Substitutions in a minibinder against cystatin-B

The target is cystatin-B from Cyprinoidei.

Target sequence: MPGGFTSVRPVTPEVTNICLKVKSDIEEKAGTNFEVYTPLSFASQVVQGTNYRVKVNVGGDACVHAMIFEALPVYGGKLTVTRVQYPKSLCDPLIRF

Starting minibinder sequence: MKKKTVKKLIKEIKEVFEEAAKNKDLEFLEAFYEQIYKDYGKHPELKKKMKKYFLRFLKILKQ

The predicted pose of the binder on its target:
């Protein structure tokens, strides 16, 4: 559906790299540093740029859900972490913020 | 780590491997295995299952 988020999918190389690039920004909003940081799944929404909702396992049952905006290439593809939910459980669905 | 949590985590990791194999993306399959080995390699049961699925999907990818 135009303007909506996709279904949840396993991470791709691109989404994994995005999660890794913004790790420190996610940690800042979460208020802690993560020793375990394994991107697992995402949903995306095409806007003027792309919003990603991502699920990252941070050890055991603990996960982070984050919203990351990727700007269009004309703006350098800048990444902004717009929201972080922590702690989340592994079984918590990756849905609306 | 609870048995239920280990099972769910293995399932999600398996799905990442499966997607990489479907896309014939050897580089990502190997990179992801390296990441999860780093993150979970000290958990014996998880390490064993991750290696099992990695080798399975590596074989599928090369067919």
């Amino acid at each position: 559906m135009p303007g909506g988020f996709t279904s949840v999918r396993p991470v791709t190389p691109e989404v994994t790299n995005i999660c890794l690039k913004v790790k420190s920004d996610i940690e800042e909003k979460a208020g802690t540093n993560f020793e375990v940081y394994t991107p697992l799944s995402f949903a995306s929404q095409v806007v003027q740029g792309t919003n990603y909702r991502v699920k990252v396992n941070v050890g055991g049952d603990a996960c982070v859900h984050a919203m990351i905006f990727e700007a269009l290439p004309v703006y350098g593809g800048k990444l902004t972490v717009t929201r972080v939910q922590y702690p989340k459980s592994l079984c918590d669905p990756l849905i609306r913020f | 780590m609870k048995k239920k949590t280990v099972k769910k985590l293995i399932k999600e990791i398996k799905e990442v491997f499966e997607e990489a194999a479907k896309n014939k993306d050897l580089e990502f399959l190997e990179a992801f295995y390296e990441q999860i080995y780093k993150d979970y390699g000290k958990h014996p049961e998880l390490k064993k299952k991750m290696k099992k699925y990695f080798l399975r999907f590596l074989k599928i990818l090369k067919q």

All structures and binding effects described here are predicted by computation, and none has been measured.

The first variant carries E15D, in the binder's first helix, and is computed to be neutral. Glu15 only grazes target Pro10, while the shorter Asp15 rests against it with the same negative charge. The firmer contact brings no evident benefit, and the starting sequence remains the best design so far.

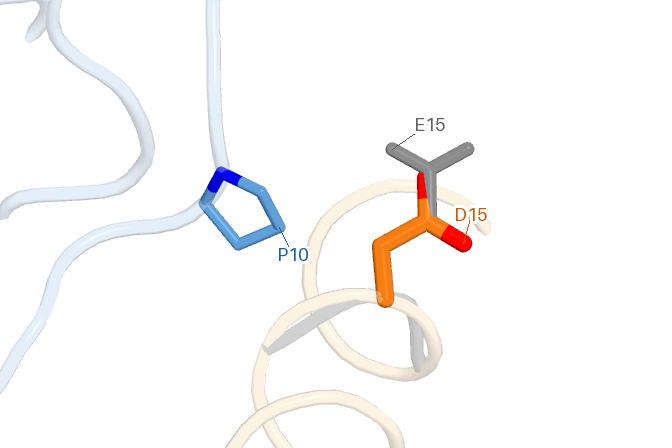
E15D beside target Pro10, with the old side chain in gray, the new one in orange and the target in blue. These views use one predicted model apiece and draw its polar contacts as dashes; only those that persist from model to model count as bonds in the text.

Y40W, in the second helix, leaves predicted affinity about the same. Tyr40 lies against target Val36 and Thr38 and hydrogen bonds to Thr38 and Asn57. Trp40 keeps the Val36 contact and the Thr38 bond, loses the Asn57 bond, and spreads over Asn57, Gly59 and Gly60. Binder Phe32 also leaves Thr38. The wider ring may offset these losses, and Tyr40 stays.

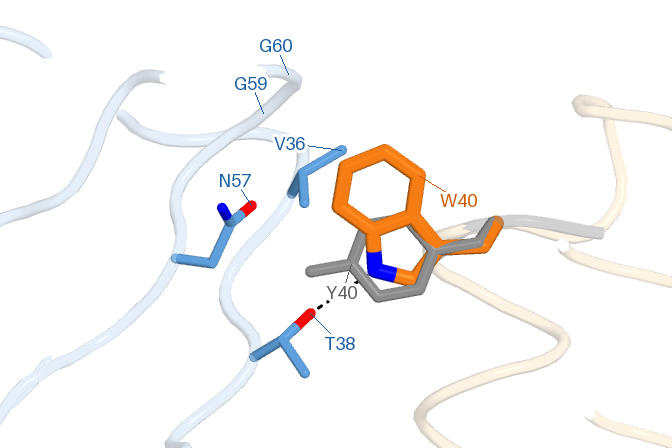
Y40W with target Val36, Thr38, Asn57, Gly59 and Gly60.

With L9Y in the first helix, the design performs comparably in silico. Leu9 touches target Asn57 and Leu90, but Tyr9 retains only Leu90. Elsewhere, binder Lys4 reaches Cys91, Gln35 meets Thr38 and Phe32 leaves it. Binder Tyr40 loses Val36 and trades its Thr38 hydrogen bond for one to the Gly60 backbone. These shifts appear to cancel, and Leu9 is kept.

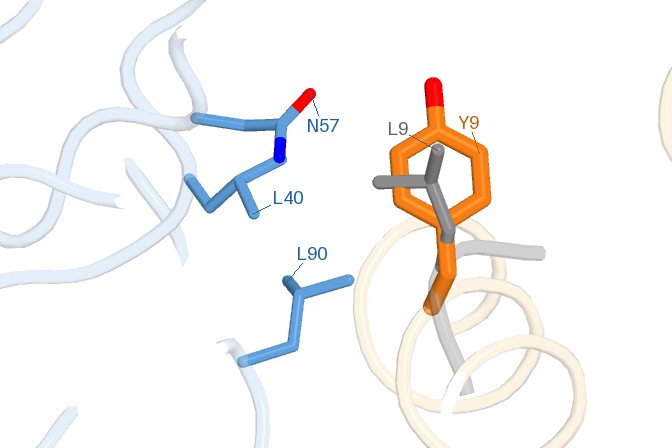
L9Y with target Leu40, Asn57 and Leu90.

E19D gives neither a predicted gain nor a loss. Both acidic side chains sit against target Pro10, so this first-helix contact seems not to need the extra length of glutamate. The substitution is not adopted.

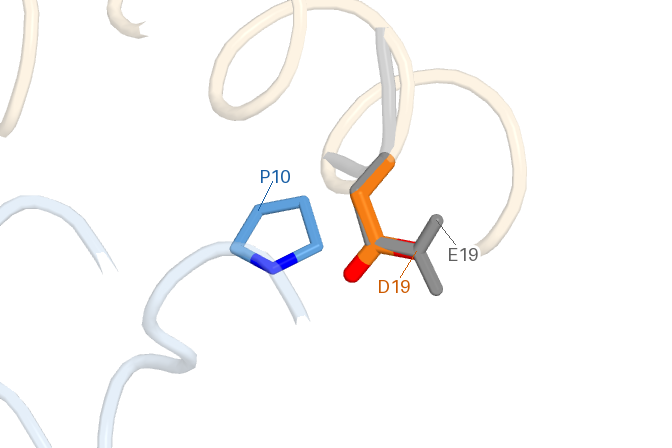
E19D next to target Pro10.

The next variant combines K8V and Q35M, and it outperforms the starting design in silico. In the first helix, Lys8 contacts target Leu90, while Val8 covers both Leu90 and Cys91. In the second, Gln35 only brushes Tyr37, whereas Met35 settles against Thr38. Binder Asp39 also gains a hydrogen bond to the Tyr37 backbone. Nonpolar side chains plausibly suit the leucine, the cysteine and the threonine methyl group, although the two contributions cannot be separated. This becomes the best design so far.

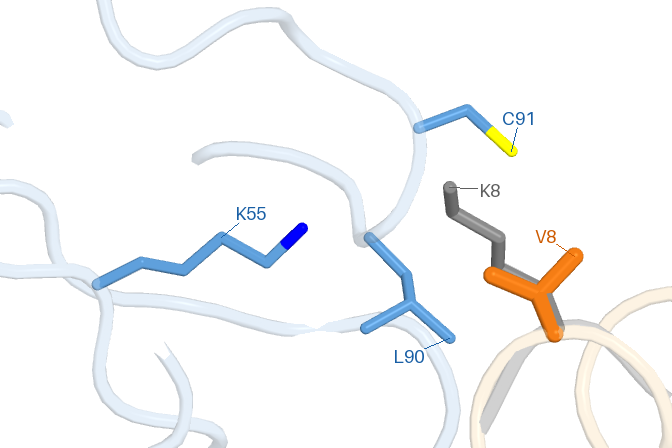
K8V with target Lys55, Leu90 and Cys91.

F28V together with Y40L is computed to be strongly unfavorable. Phe28, in the second helix, had covered target Val11, Thr12, Pro13 and Thr16, and Tyr40 had supplied hydrogen bonds to Thr38 and Asn57. The replacements are smaller, and leucine's side chain cannot form such bonds. The variant has no reliably modelled binding mode, so its contacts are unknown. Both aromatic residues stay.

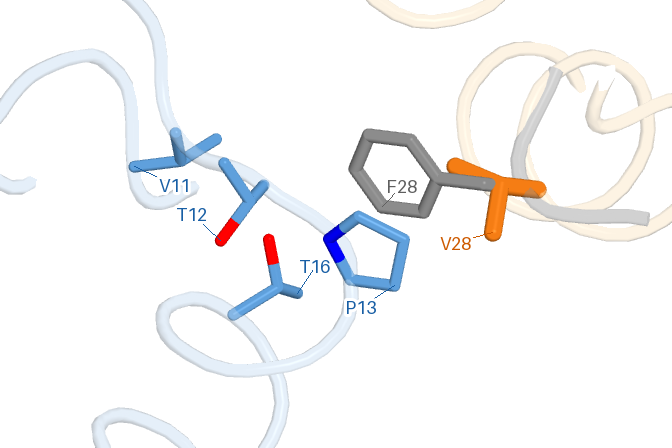
F28V with target Val11, Thr12, Pro13 and Thr16.

Pairing V16F with F32E is expected to reduce affinity sharply. In the best design so far, first-helix Val16 fits against target Pro10 and Val11, and Phe32 meets Thr38. The model cannot place the variant with any certainty. Crowding at position 16 and an acid in place of a nonpolar ring at 32 are both possible causes. Neither substitution is kept.

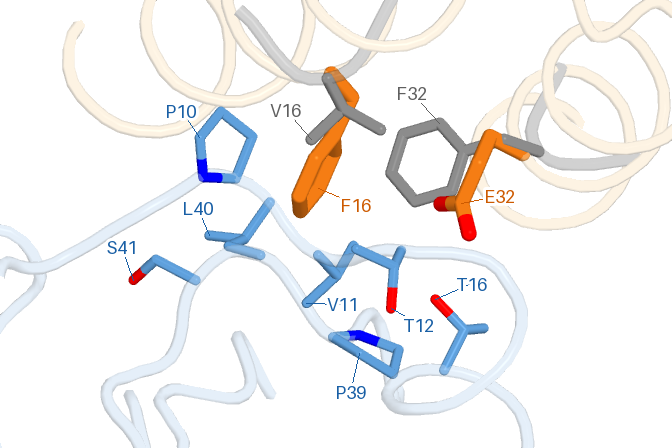
V16F and F32E overlaid on the earlier design's pose, near target Pro10, Val11, Thr12, Thr16, Pro39, Leu40 and Ser41.

D39N, in the second helix, brings a predicted gain. Like Asp39, Asn39 touches target Val36 and hydrogen bonds to Thr38, though the bond to the Tyr37 backbone disappears. Binder Phe32 moves from Thr38 to Val11, and Met35 adds contacts with Leu20 and Pro39. A neutral amide may be easier to bury here than a carboxylate, letting the helix settle against more nonpolar surface. Asn39 joins Val8 and Met35 in the best design so far.

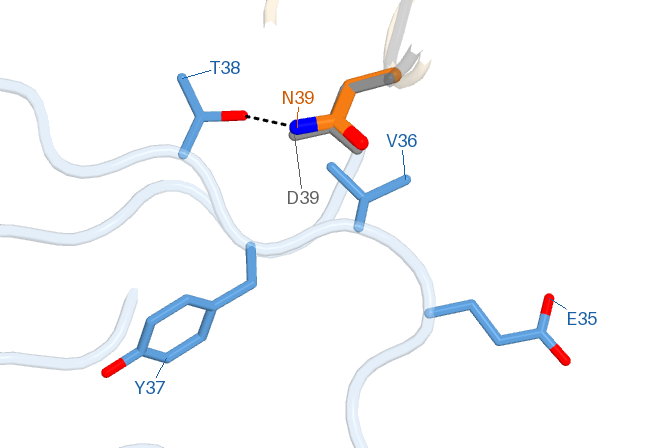
D39N with target Glu35, Val36, Tyr37 and Thr38.

A variant with F28W and N39F underperforms by a wide margin in silico. Trp28 keeps the contacts of Phe28 and adds a hydrogen bond to the backbone of target Val11. Phe39 lies against Val36 and Tyr37 but cannot make the Thr38 bond of Asn39. Binder Phe32 returns from Val11 to Thr38, Met35 loses Leu20, and Thr5 loses a hydrogen bond to Asp61. The added bulk may unseat the helix, but either substitution could be responsible, and both are dropped.

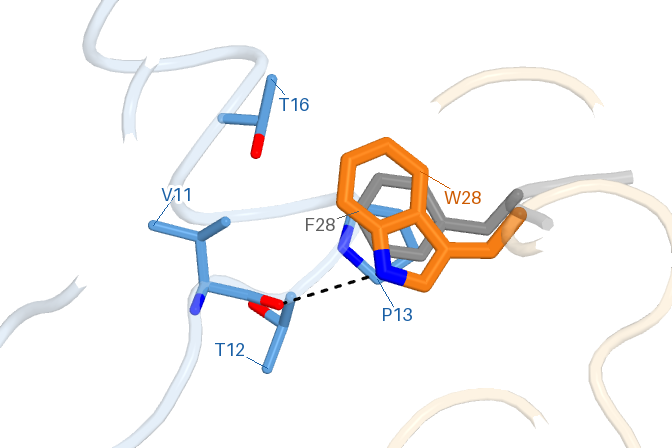
F28W with target Val11, Thr12, Pro13 and Thr16.

For L9I, the outcome is a predicted loss. Leu9 by now touches target Leu40, Asn57 and Leu90, while Ile9 reaches only Leu90. The bond from binder Thr5 to Asp61 goes, although Asn39 gains one to the Tyr37 backbone. Tyr9 also kept only Leu90 and was tolerated in the starting design, so lost contacts may not be the whole explanation. Isoleucine's branch close to the backbone could fit poorly here. Leu9 remains.

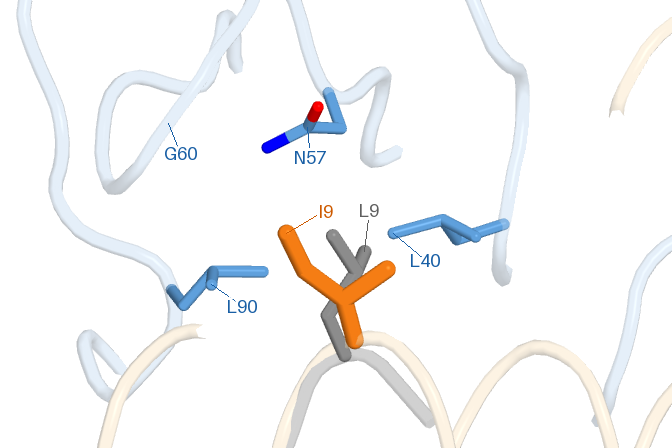
L9I with target Leu40, Asn57, Gly60 and Leu90.

V16Y and F28Y together produce a large predicted loss. No dependable complex emerges to show what becomes of the Val16 contacts with target Pro10 and Val11, or of the patch beneath Phe28. As with V16F, a large ring at position 16 may not fit, but the new hydroxyl at 28 could also be costly to bury. The pair is set aside.

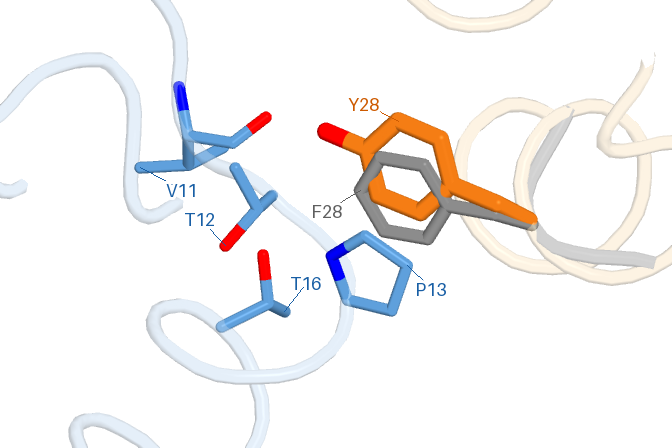
F28Y overlaid on the earlier design's pose, with target Val11, Thr12, Pro13 and Thr16.

Introducing E12Y and E15V in the first helix is expected to leave affinity essentially unchanged. Glu12 touches target Leu40 and forms a salt bridge with Lys55. Tyr12 instead lies along Leu40, Lys55 and Leu90 and hydrogen bonds to the Leu90 backbone. Val15 meets Pro10 more fully than Glu15, while binder Thr5 loses its Asp61 bond. The new contacts may compensate for the lost polar ones, and both glutamates are retained.

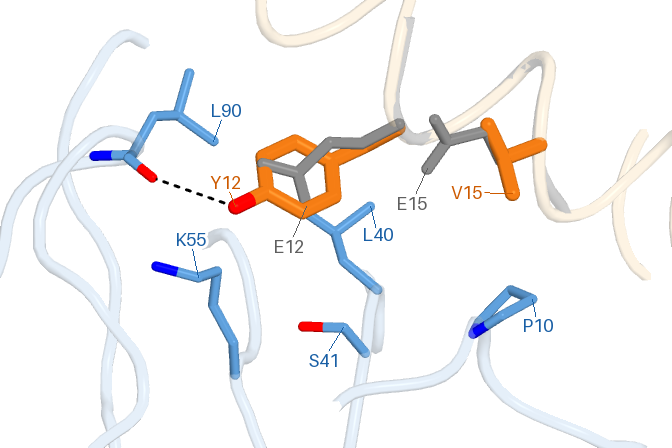
E12Y and E15V with target Pro10, Leu40, Ser41, Lys55 and Leu90.

L55K, in the binder's third helix, makes no appreciable difference in silico. Neither leucine nor lysine maintains contact with the target, which probably explains why the added charge matters little. The best design so far keeps Leu55.

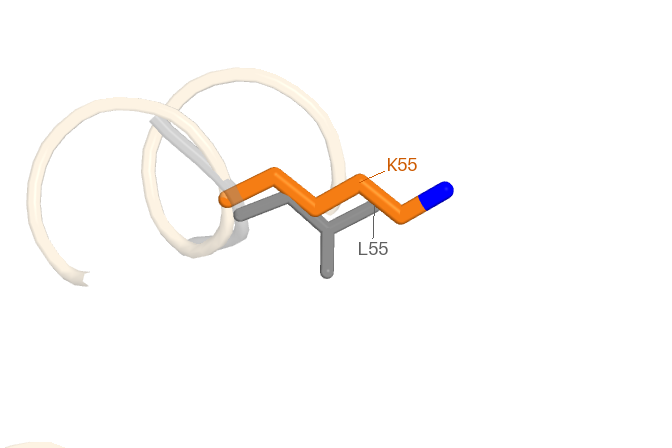
L55K, with no target residue near enough to be drawn.

The combination of M1F and Y40S is computed to be highly unfavorable. At the binder's N-terminus, Phe1 touches target Gly60 as Met1 does. Ser40, however, holds none of the contacts that Tyr40 makes with Val36, Thr38 and Asn57. Binder Met35 also loses Leu20, while Thr5 picks up Leu90. The contacts point toward the missing tyrosine as the likelier cause, without isolating it. Neither change is carried forward.

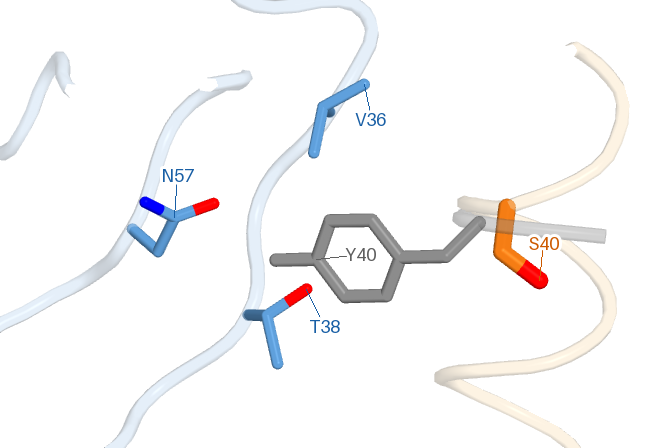
Y40S with target Val36, Thr38 and Asn57.

On its own, F32T is expected to reduce affinity. Phe32 reaches from the second helix to target Val11, whereas Thr32 makes no lasting contact, and binder Val16 loses Pro10 as well. Threonine is probably too short to fill this space and support the neighboring contacts. It is not adopted.

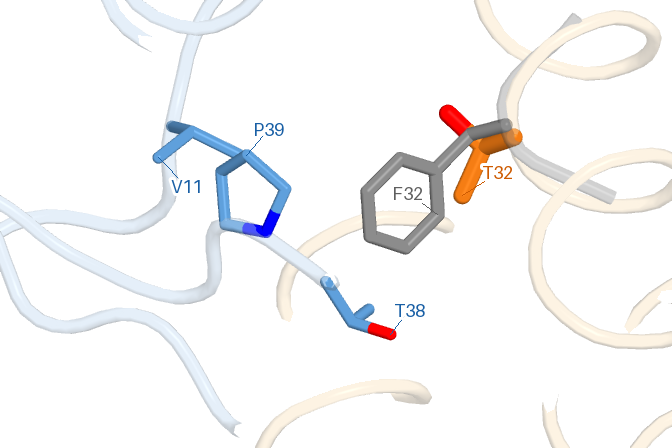
F32T with target Val11, Thr38 and Pro39.

At the same position, F32Y is computed to be about neutral. Tyr32 preserves the contact with target Val11 and adds a hydrogen bond to the Pro39 backbone, but binder Met35 loses Leu20 and Thr38. Alongside the threonine result, this suggests that the ring matters and that the hydroxyl gains about as much as it displaces. Phe32 stays.

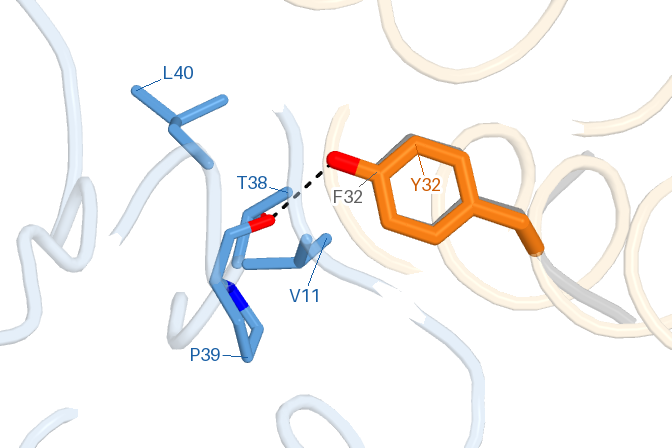
F32Y with target Val11, Thr38, Pro39 and Leu40.

When L9I is combined with F28L, the variant underperforms severely in silico. Its position on the target is too uncertain to assign contacts. L9I alone gave a smaller loss on the same design, so F28L appears to add to the damage. Leucine is nonpolar but probably cannot cover target Val11, Thr12, Pro13 and Thr16 as the flat ring of Phe28 does. Both substitutions are discarded.

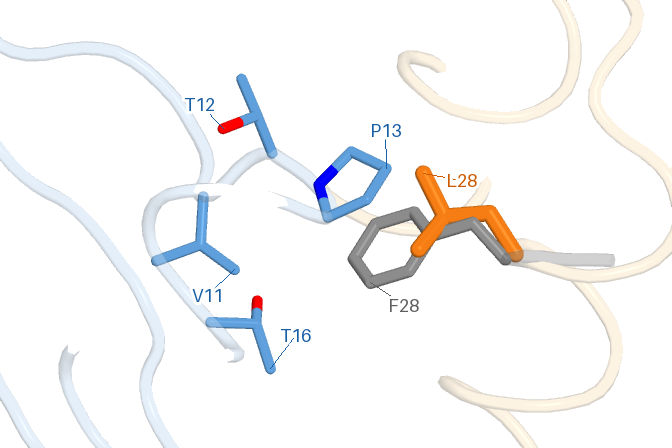
F28L overlaid on the earlier design's pose, with target Val11, Thr12, Pro13 and Thr16.

M35A with Y40F gives a large predicted loss. Alanine removes most of the side chain that touches target Leu20, Thr38 and Pro39, and phenylalanine lacks the hydroxyl with which Tyr40 bonds to Thr38 and Asn57. Either could weaken the second helix's hold, but no trustworthy bound structure is available to distinguish them. Met35 and Tyr40 are retained.

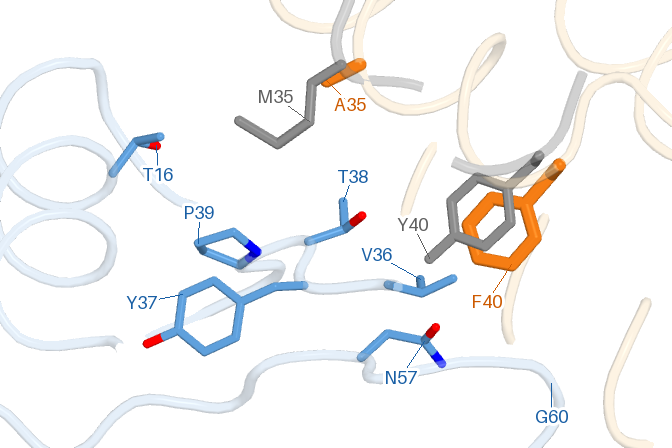
M35A and Y40F with target Thr16, Val36, Tyr37, Thr38, Pro39, Asn57 and Gly60.

The best design overall carries K8V, Q35M and D39N. It far outperforms the starting design in silico, and its interface is modelled with confidence.

Final sequence: MKKKTVKVLIKEIKEVFEEAAKNKDLEFLEAFYEMIYKNYGKHPELKKKMKKYFLRFLKILKQ

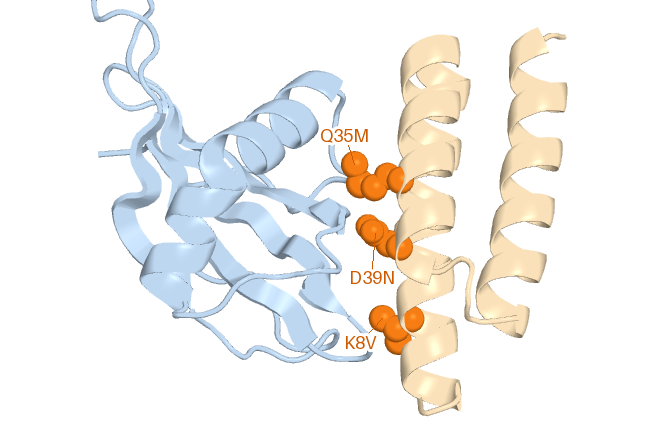
The final complex, with the target in pale blue, the binder in pale orange and the side chains that differ from the start as orange spheres.

Along the binder's first helix, the predictions favor modest nonpolar side chains: Val8 against target Leu90 and Cys91, Leu9 against Leu40, Asn57 and Leu90, and Val16 against Pro10 and Val11. They disfavor isoleucine at 9 and, from paired substitutions only, aromatic rings at 16. Thr5 hydrogen bonds to target Asp61 and Glu12 pairs with Lys55, though one variant loses both without a net predicted cost. Positions 15, 19 and 55 tolerate the changes tried.

Along the second helix, the predictions favor Phe28 over the target patch of Val11, Thr12, Pro13 and Thr16, and phenylalanine or tyrosine at 32 against Val11. They also favor the long, nonpolar Met35 across Leu20, Thr38 and Pro39, and neutral Asn39 bonded to Thr38. Position 40 appears to suit a large aromatic residue that can hydrogen bond, either tyrosine or tryptophan, near Val36, Thr38 and Asn57. Shrinking position 32 to threonine is computed to be unfavorable. Replacing Phe28, trimming Met35, placing a ring at 39 and putting leucine, serine or phenylalanine at 40 also look best avoided, although each was tested only alongside another substitution.